# Antibody Fv variants against a PqqD family protein

Target, a PqqD family protein from Rhodobacterales (possibly a single domain of it): MKLSLHDIIEKREHQLEADIGPETLMMRVESGHYFSVEETGQAIWRSIEGSTSVSGIIDLLLAEYDVDRGICEVQTMSFLNDLLDHGLIIRVGTNETLSGSGE

Starting Fv: VH: EVQLVESGGGLVQPGGSLRLSCAASGFTSSGSPMHWVRQAPGKGLEWVASIFRVFGLTSYADSVKGRFTISADTSKNTAYLQMNSLRAEDTAVYYCARGAPSDRRRGFSEFSIFFDYWGQGTLVTVSS VL: DIQMTQSPSSLSASVGDRVTITCRASQSDDLNFAWYQQKPGKAPKLLIYSADTLASGVPSRFSGSRSGTDFTLTISSLQPEDFATYYCQQTTGLRWTFGQGTKVEIK

Structure prediction before any mutation:
């Protein structure tokens, strides 16, 4: 169930979200389960646009922030796995099958 | 330091109106919905209404739908319950309540859908 | 709407007794279930959330469990301060329903 660097992910459908400055809030419409992301997590959440590769997210963060690659990978993967475990994102493929499969 | 304080209760005639307030302090302002729960004298708890202000969502118990309106004023960190067309069976202590984040990790939190914090209550009596 | 049947409506027990209170939900749902304690003249206090998880500051003599649509609150060794009324609650996340309550009296 854990993600790999080659996985391609998307945000789950049927969620509400609102950006309130330092946080983004998300709610599953049918259950009322309610979440927030902030700081680097907010940046990661915003970087998921359509089908997005895990390695692509890490490359974007390394270009934007002055951080060690190894630390960035570990922390980003931990965060994305939390989102996956709570059903906020889904795995839709791997780089071997090409990112953006609907192009 | 987390505190909820209700006000606005009192005696009102059937068919009348009353507005309750719930002032909140010590909360992280971004996260939680606000709830109203009532308890008739000698009776159990009944959920009344909730507001998810960030998403513009409200929810009501069937017993009050169409008569009560929940709202919020972010400038005052206050939620309101406008109660119209009051009936004798609306006589109760009205509590406001709020869920807290159940776990906080750097960058990700899930909020409680249960009622972690409660105010002291305000009494509404609907009587001729 | 979810309907909750809580039993018993009241009970008497001695200090040190094991006390069990049960709620039956009308439908088999998620673990969106909680228990609250209310002492006379006070607001309710959350005891158990998500069916079996102890809320912060709640003594370990309290526990919750689930079997199908039956949800149970257990007090393993009743203490004098446990005199209170107990309520179960179930939620869809957008609507909430409380049980009728169980008054616990200490002999």
């Amino acid at each position: 169930m854990k993600l790999s660097l080659h996985d391609i992910i998307e945000k789950r459908e049927h969620q509400l979200e609102a950006d309130i400055g330092p946080e983004t809030l998300m709610m599953r419409v049918e259950s009322g389960h309610y979440f927030s992301v902030e700081e680097t997590g907010q940046a990661i959440w915003r970087s998921i646009e359509g089908s997005t590769s895990v390695s692509g997210i890490i490359d974007l963060l390394l270009a934007e922030y002055d951080v060690d690659r190894g630390i960035c990978e570990v922390q980003t993967m931990s965060f994305l796995n939390d989102l996956l475990d709570h059903g906020l994102i889904i795995r839709v493929g791997t780089n071997e099958t090409l990112s953006g499969s609907g192009e | 330091e987390v505190q909820l304080v209700e006000s606005g209760g009192g005696l009102v005639q059937p068919g009348g109106s009353l507005r309750l307030s719930c002032a909140a302090s010590g909360f992280t302002s971004s996260g939680s919905p606000m709830h109203w729960v009532r308890q008739a004298p000698g009776k159990g708890l009944e959920w009344v209404a909730s507001i998810f202000r960030v998403f513009g969502l409200t929810s009501y118990a069937d017993s009050v739908k169409g008569r009560f309106t929940i709202s919020a004023d972010t400038s005052k960190n206050t939620a309101y319950l406008q109660m119209n067309s009051l009936r004798a069976e609306d006589t109760a202590v009205y509590y406001c309540a709020r869920g807290a984040p159940s776990d906080r990790r750097r960058g990700f939190s899930e909020f409680s859908i249960f009622f972690d914090y409660w105010g002291q209550g305000t009494l509404v009596t609907v009587s001729s | 709407d979810i309907q909750m049947t809580q039993s018993p409506s009241s009970l008497s027990a001695s200090v040190g007794d094991r006390v069990t209170i049960t709620c039956r939900a009308s439908q088999s749902d998620d673990l969106n279930f909680a228990w609250y304690q209310q002492k006379p003249g006070k607001a309710p206090k959350l005891l158990i959330y998500s069916a079996d998880t102890l809320a912060s500051g709640v003594p370990s003599r309290f526990s919750g469990s689930r079997s199908g649509t039956d949800f149970t609150l257990t007090i393993s060794s009743l203490q004098p301060e446990d005199f209170a009324t107990y309520y179960c609650q179930q939620t869809t996340g957008l609507r909430w329903t409380f049980g009728q309550g169980t008054k616990v009296e200490i002999k």

Numbering runs sequentially along each chain, not by an antibody scheme. Binder residues are marked HC (heavy chain) or LC (light chain), and all others belong to the target. Nothing was measured in the lab: structures and outcomes alike were computed.

The site spanned target strands and neighboring helices. In the starting model, HC Phe55 of CDR-H2 lay against Leu16, Glu17, Ala18, Leu25, Met26, Met27 and Tyr34. CDR-H3 made backbone hydrogen bonds to Tyr34, Ser36 and Glu38, and set HC Phe108 among Phe35, Phe79, Leu83, His86 and Leu88. The starting design was the first running best.

## 1. HC 55 and LC 32

The binder with HC phenylalanine 55 to tyrosine and LC asparagine 32 to proline was predicted to be a far weaker hit than the running best. HC Tyr55 gave up the broad strand contact and only grazed Ile20, while LC Pro32 in CDR-L1 met Val29. The pose shifted, and HC Gly31 lost its hydrogen bond to Tyr34. The added hydroxyl may have fitted poorly in a largely nonpolar patch, though the proline could also have contributed.

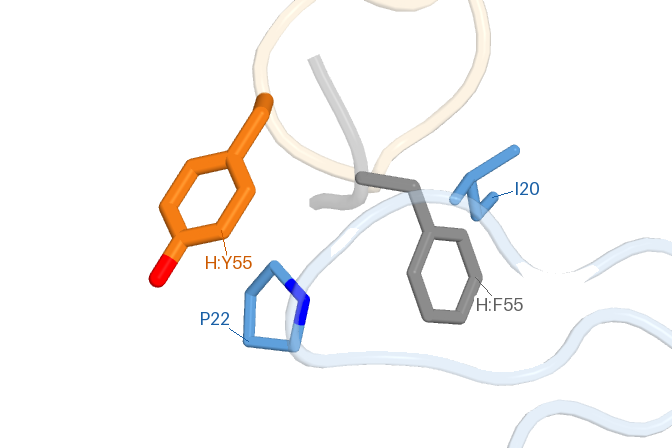
HC phenylalanine 55 to tyrosine near target Ile20 and Pro22, with the old binder laid onto the new pose (old side chain gray, new orange, target residues blue). These views use one predicted model apiece and draw its polar contacts as dashes; the text goes by what most predictions agree on, which may be fewer bonds.

## 2. HC 107 and HC 108

The variant with HC glycine 107 to aspartate and HC phenylalanine 108 to tyrosine showed reduced predicted binding. HC Asp107 kept the backbone bond to Glu38, hydrogen-bonded to Thr40 and touched Gly41 and Phe79. However, HC Tyr108 lost Phe79, and the salt bridge from HC Arg104 to Glu38 disappeared. A carboxylate may have been unwelcome so near Glu38 and Glu39.

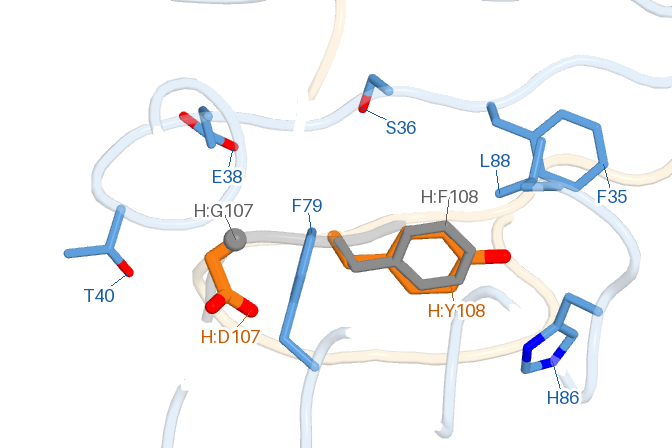
HC glycine 107 to aspartate and phenylalanine 108 to tyrosine, with target Phe35, Glu38, Thr40 and Phe79.

## 3. HC 30 and HC 110

HC serine 30 to leucine with HC glutamate 110 to leucine was read as a loss for modelled binding. HC Ser30 in CDR-H1 had only brushed Glu23, and its replacement found no lasting partner. HC Leu110 still rested on Phe35 but could not make the glutamate's hydrogen bond to His33, which bonded to LC Asn32 instead.

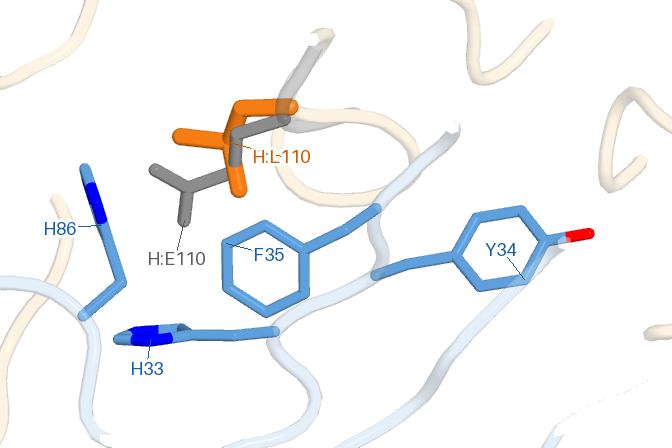
HC glutamate 110 to leucine, with target His33, Tyr34, Phe35 and His86.

## 4. HC 55 and HC 108

Against the target, the variant with HC phenylalanine 55 to leucine and HC phenylalanine 108 to tryptophan was predicted to perform far worse than the running best. It could not be placed reliably, so its contacts were uncertain. Shrinking one large hydrophobic contact while enlarging the other may have disturbed both.

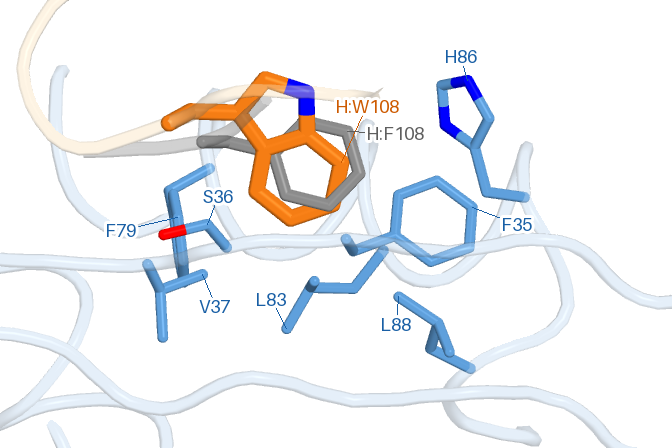
HC phenylalanine 108 to tryptophan, with target Phe35, Phe79, Leu83, His86 and Leu88.

## 5. HC 31 and HC 105

After HC glycine 31 to phenylalanine and HC arginine 105 to methionine, predicted binding deteriorated. HC Phe31 kept the backbone bond to Tyr34 and added packing on Ile20 and Leu25. HC Met105 merely skimmed Asp82, where the arginine had formed a salt bridge. Losing that polar pairing may have outweighed the new packing, or the ring may have crowded CDR-H1.

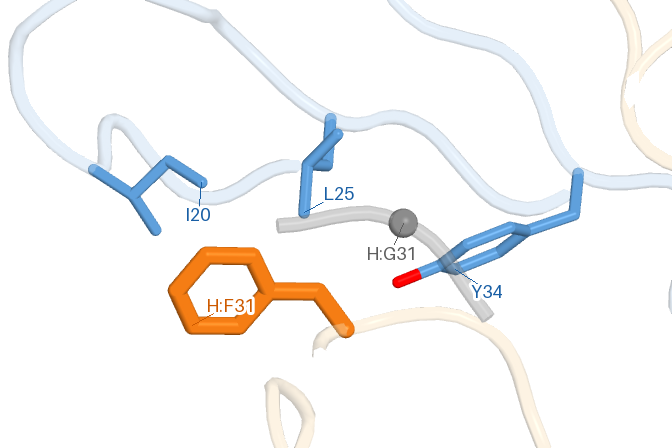
HC glycine 31 to phenylalanine, with target Ile20, Leu25 and Tyr34.

## 6. HC 55 and HC 108

The binder with HC phenylalanine 55 to isoleucine and HC phenylalanine 108 to tyrosine was a far weaker predicted hit than the running best. HC Ile55 no longer reached Ala18, Leu25 or Met26, suggesting that a branched chain could not cover the same surface as the ring. HC Tyr108 hydrogen-bonded to His86 and met Val37 and Asp82, but left Phe35, Leu83 and Leu88.

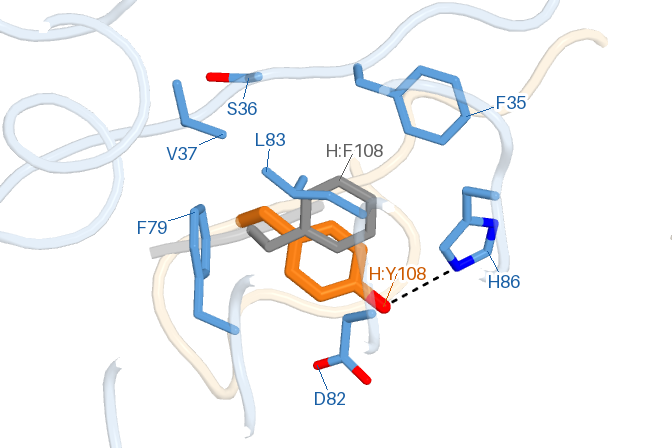
HC phenylalanine 108 to tyrosine, with target Val37, Phe79, Asp82 and His86.

## 7. HC 31 and HC 57

The variant with HC glycine 31 to alanine and HC leucine 57 to arginine showed essentially unchanged predicted binding. HC Ala31 preserved the backbone bond to Tyr34, and HC 57 in CDR-H2 traded Met27 for Leu16. A methyl group apparently fitted at HC 31, and the arginine's long aliphatic stem may have stood in for leucine. Neither mutation was carried forward.

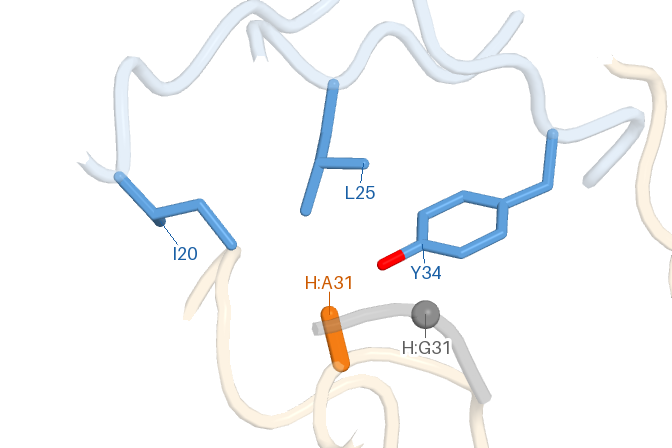
HC glycine 31 to alanine, with target Ile20, Leu25 and Tyr34.

## 8. HC 54 and HC 108

HC valine 54 to isoleucine with HC phenylalanine 108 to tyrosine counted as a predicted loss for binding. HC Ile54 in CDR-H2 kept Leu25 and extended to Ile20, while HC Tyr108 lost Phe79. This tyrosine had now fared poorly alongside three different mutations, suggesting that its extra length or hydroxyl did not suit the pocket.

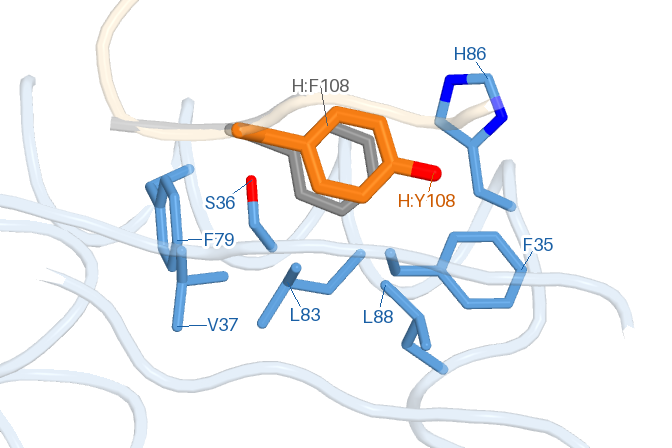
HC phenylalanine 108 to tyrosine, with target Phe35, Phe79, Leu83, His86 and Leu88.

## 9. HC 109 and HC 110

The variant with HC serine 109 to glycine and HC glutamate 110 to glycine was expected to perform worse against the target than the running best. The backbone bond from HC 109 to Ser36 survived, but HC Gly110 lost the His33 bond and most contact with Phe35. New polar contacts from HC Arg104 to Glu23 and Ser36 did not compensate. Adjacent glycines probably also made this strand-pairing stretch more flexible.

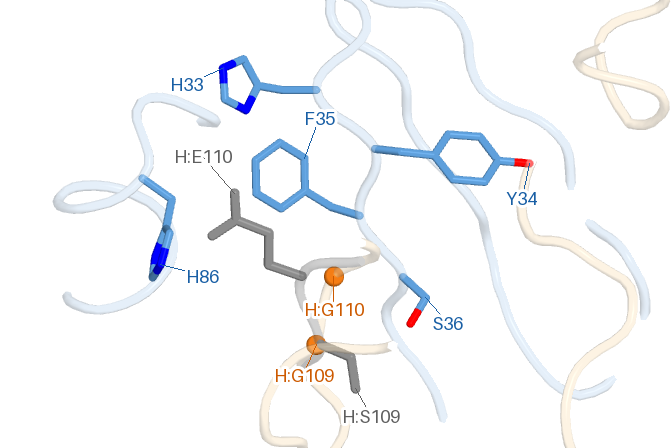
HC serine 109 and glutamate 110, each to glycine, with target His33, Phe35 and Ser36.

## 10. HC 108 and HC 111

With HC phenylalanine 108 to histidine and HC phenylalanine 111 to isoleucine, modelled binding deteriorated. HC His108 hydrogen-bonded to Asp82 and touched Val37 and Phe79, but left Phe35, Leu83, His86 and Leu88. HC Ile111 stayed paired with Tyr34 while losing Phe35 and Ser36. One new hydrogen bond seemed a poor exchange for so much packing.

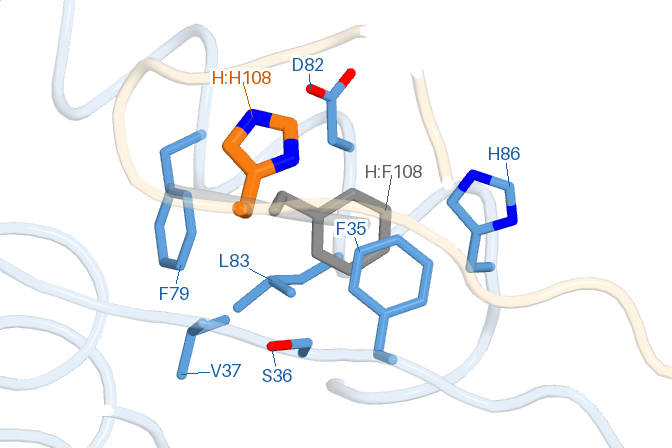
HC phenylalanine 108 to histidine, with target Phe35, Val37, Phe79 and Asp82.

## 11. HC 57 and HC 110

The binder with HC leucine 57 to aspartate and HC glutamate 110 to asparagine was computed to be a weaker hit than the running best. The short, charged HC Asp57 hardly reached Leu16 or Met27, nonpolar partners that probably suited it poorly. HC Asn110 stayed on Phe35 without bonding to His33.

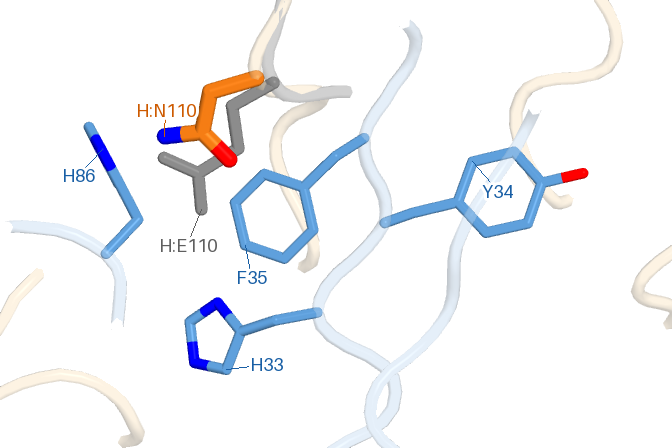
HC glutamate 110 to asparagine, with target His33, Tyr34, Phe35 and His86.

## 12. HC 108 and LC 92

The variant with HC phenylalanine 108 to tryptophan and LC threonine 92 to histidine showed reduced binding in the prediction. HC Trp108 kept every partner of the phenylalanine and added Val37, yet HC Phe111 lost Phe35, HC Leu57 lost Met27 and LC Leu94 lost Gly32. LC 92 in CDR-L3 lost its faint contact with Glu30 and Ser31. The larger ring may have filled the pocket at the expense of fit elsewhere.

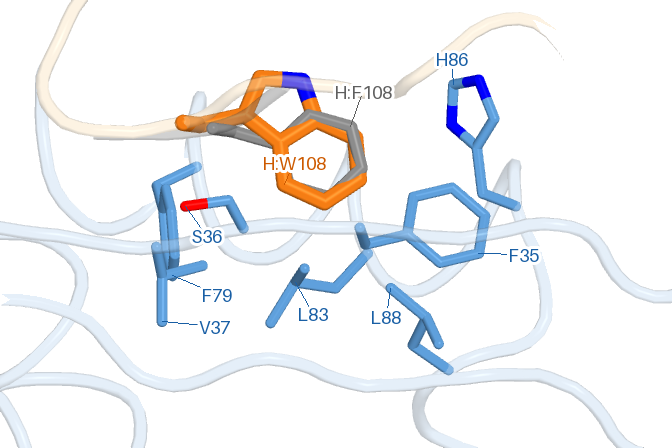
HC phenylalanine 108 to tryptophan, with target Phe35, Val37, Phe79, Leu83 and Leu88.

## 13. HC 107 and HC 108

HC glycine 107 to leucine with HC phenylalanine 108 to leucine came out as a predicted gain for binding. HC Leu107 kept the backbone bond to Glu38 and added packing on Gly41 and Phe79. HC Leu108 retained all the phenylalanine's partners and also reached Val37 and Asp82, although HC Arg104 lost its salt bridge to Glu38. The two nonpolar side chains may together have fitted the helical face more closely. This variant became the running best.

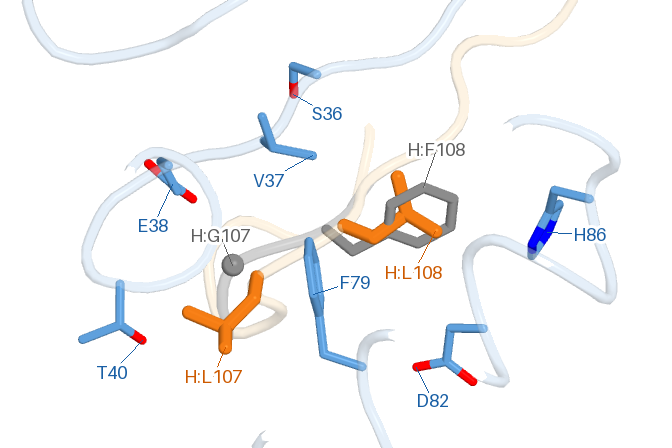
HC glycine 107 and phenylalanine 108, each to leucine, with target Val37, Glu38, Phe79 and Asp82.

## 14. HC 55 and HC 108

Against the target, the variant with HC phenylalanine 55 to asparagine and HC leucine 108 to methionine was predicted to perform far worse than the running best. No dependable binding orientation emerged. A small amide was probably a poor substitute for the ring on the strands, and the methionine could not be judged separately.

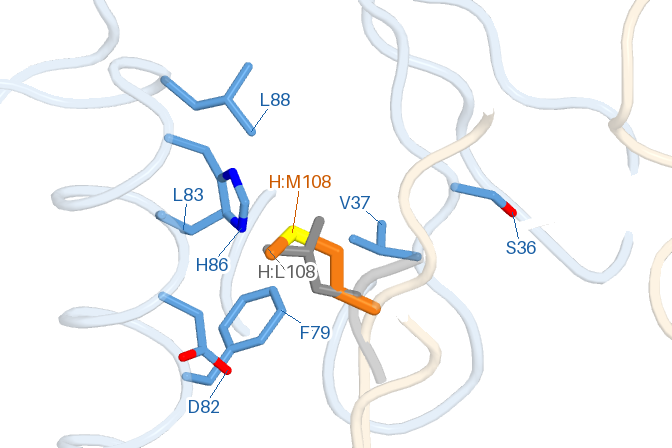
HC leucine 108 to methionine, with target Val37, Phe79, Leu83, His86 and Leu88.

## 15. HC 104 and HC 105

After HC arginine 104 to valine and HC arginine 105 to asparagine, predicted binding improved. Neither arginine had held a persistent contact in the running best. HC Val104 now lay against Asp82 and His86, while HC Asn105 met Phe79 and hydrogen-bonded to Asp82. Shorter side chains seemed to let the loop settle on this helix. HC Leu108 gave up Phe79 and Asp82, and HC Glu110 lost its His33 bond, which was apparently dispensable here. This variant became the running best.

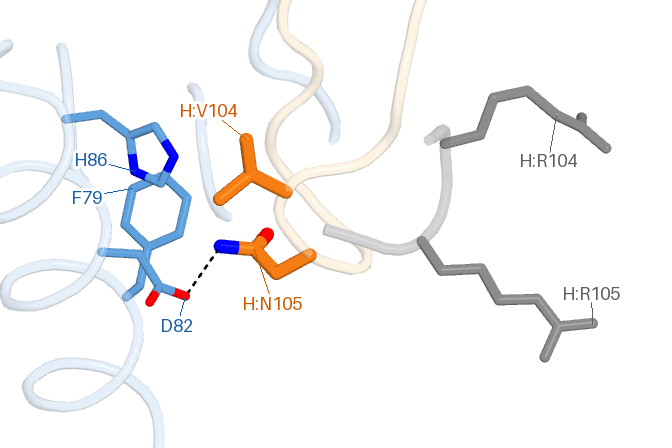
HC arginine 104 to valine and arginine 105 to asparagine, with target Phe79, Asp82 and His86 and the old binder laid onto the new pose.

## 16. HC 31 and LC 94

The binder with HC glycine 31 to arginine and LC leucine 94 to alanine was predicted to be a far weaker hit than the running best. HC Arg31 kept the Tyr34 bond, lay along Ile20 and Leu25 and formed a salt bridge with Glu23. LC Ala94 in CDR-L3 lost Met27 and only brushed Val29, and HC Leu108 lost Leu88. Lost packing or crowding at HC 31 may have contributed, but the contacts did not explain so large a drop.

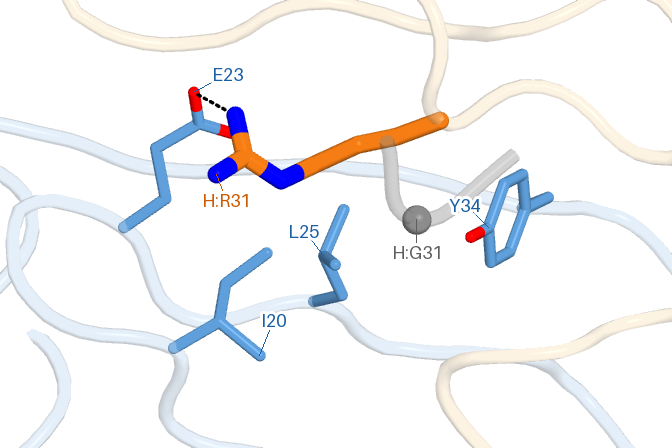
HC glycine 31 to arginine, with target Ile20, Glu23, Leu25 and Tyr34.

## 17. HC 107 and HC 109

The variant with HC leucine 107 to tyrosine and HC serine 109 to lysine showed improved predicted binding. Both positions kept their backbone bonds. HC Tyr107 added Thr40 to the leucine's contacts with Glu39, Gly41 and Phe79, and HC Lys109 formed a salt bridge with Glu38. The broader ring and complementary charge plausibly outweighed a lost salt bridge between HC Arg106 and Glu39. This variant became the running best.

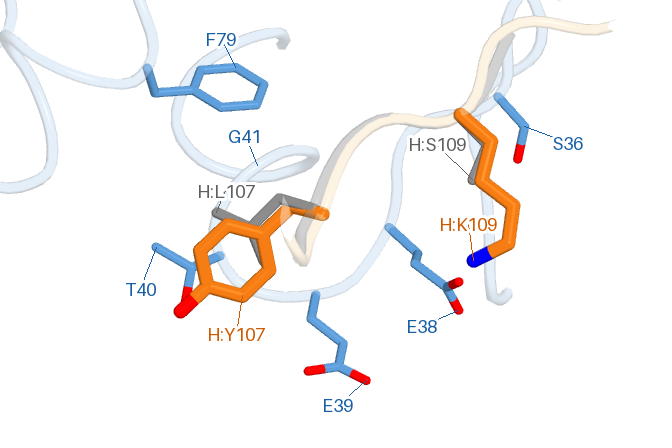
HC leucine 107 to tyrosine and serine 109 to lysine, with target Ser36, Glu38, Thr40 and Phe79.

## 18. HC 52 and HC 101

HC phenylalanine 52 to leucine with HC proline 101 to glutamate amounted to a large predicted loss for binding. HC Leu52 in CDR-H2 kept Met27 but lost Gly32 and Tyr34. HC 101 had no stable target contact before or after, though the proline may have shaped CDR-H3. Reduced packing, a looser loop or both could have been responsible.

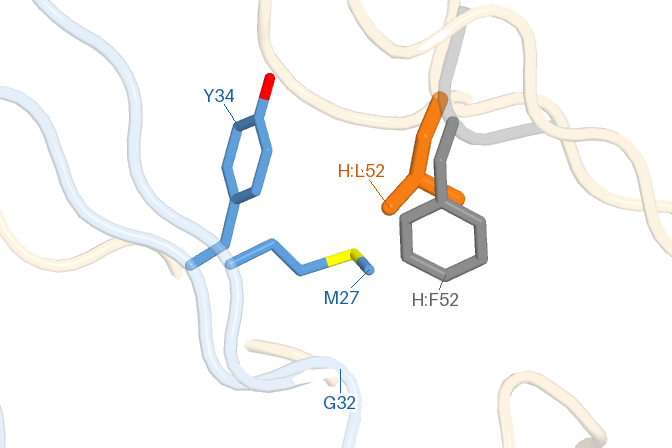
HC phenylalanine 52 to leucine, with target Met27, Gly32 and Tyr34.

## Final design

Variant 17 was the overall best, with a confidently modelled interface and far better predicted binding than the start. It carried HC Val104, Asn105, Tyr107, Leu108 and Lys109, all in CDR-H3.

Final Fv: VH: EVQLVESGGGLVQPGGSLRLSCAASGFTSSGSPMHWVRQAPGKGLEWVASIFRVFGLTSYADSVKGRFTISADTSKNTAYLQMNSLRAEDTAVYYCARGAPSDVNRYLKEFSIFFDYWGQGTLVTVSS VL: DIQMTQSPSSLSASVGDRVTITCRASQSDDLNFAWYQQKPGKAPKLLIYSADTLASGVPSRFSGSRSGTDFTLTISSLQPEDFATYYCQQTTGLRWTFGQGTKVEIK

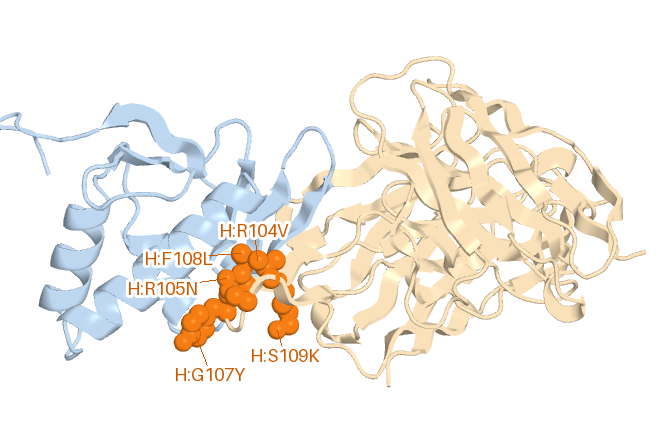
The whole final complex, with the target pale blue, the binder pale orange and side chains that differ from the start as orange spheres.

## What the target wants

All mutations came in pairs, so preferences at single positions are inferences. On the strands around Leu25, Met27 and Tyr34, the predictions favored phenylalanine at HC 55 and HC 52. Every variant that replaced either fared far worse.

They also favored a CDR-H3 whose backbone paired with Glu38, Ser36 and Tyr34 through HC 107, 109 and 111. The preferred side chains were a large uncharged one at HC 107, leucine at HC 108 against Phe35 and Leu88, and lysine at HC 109 beside Glu38. Glutamate at HC 110 and phenylalanine at HC 111 were best left in place. Against the helix bearing Phe79, Asp82 and His86, the predictions favored a compact nonpolar residue at HC 104 and a short hydrogen-bonding one at HC 105.

The predictions disfavored variants with tyrosine, tryptophan or histidine at HC 108, aspartate at HC 57 or HC 107, bulky residues at HC 31, glycines at HC 109 and 110, or alanine at LC 94. A new hydrogen bond or salt bridge was often not enough when packing was lost elsewhere.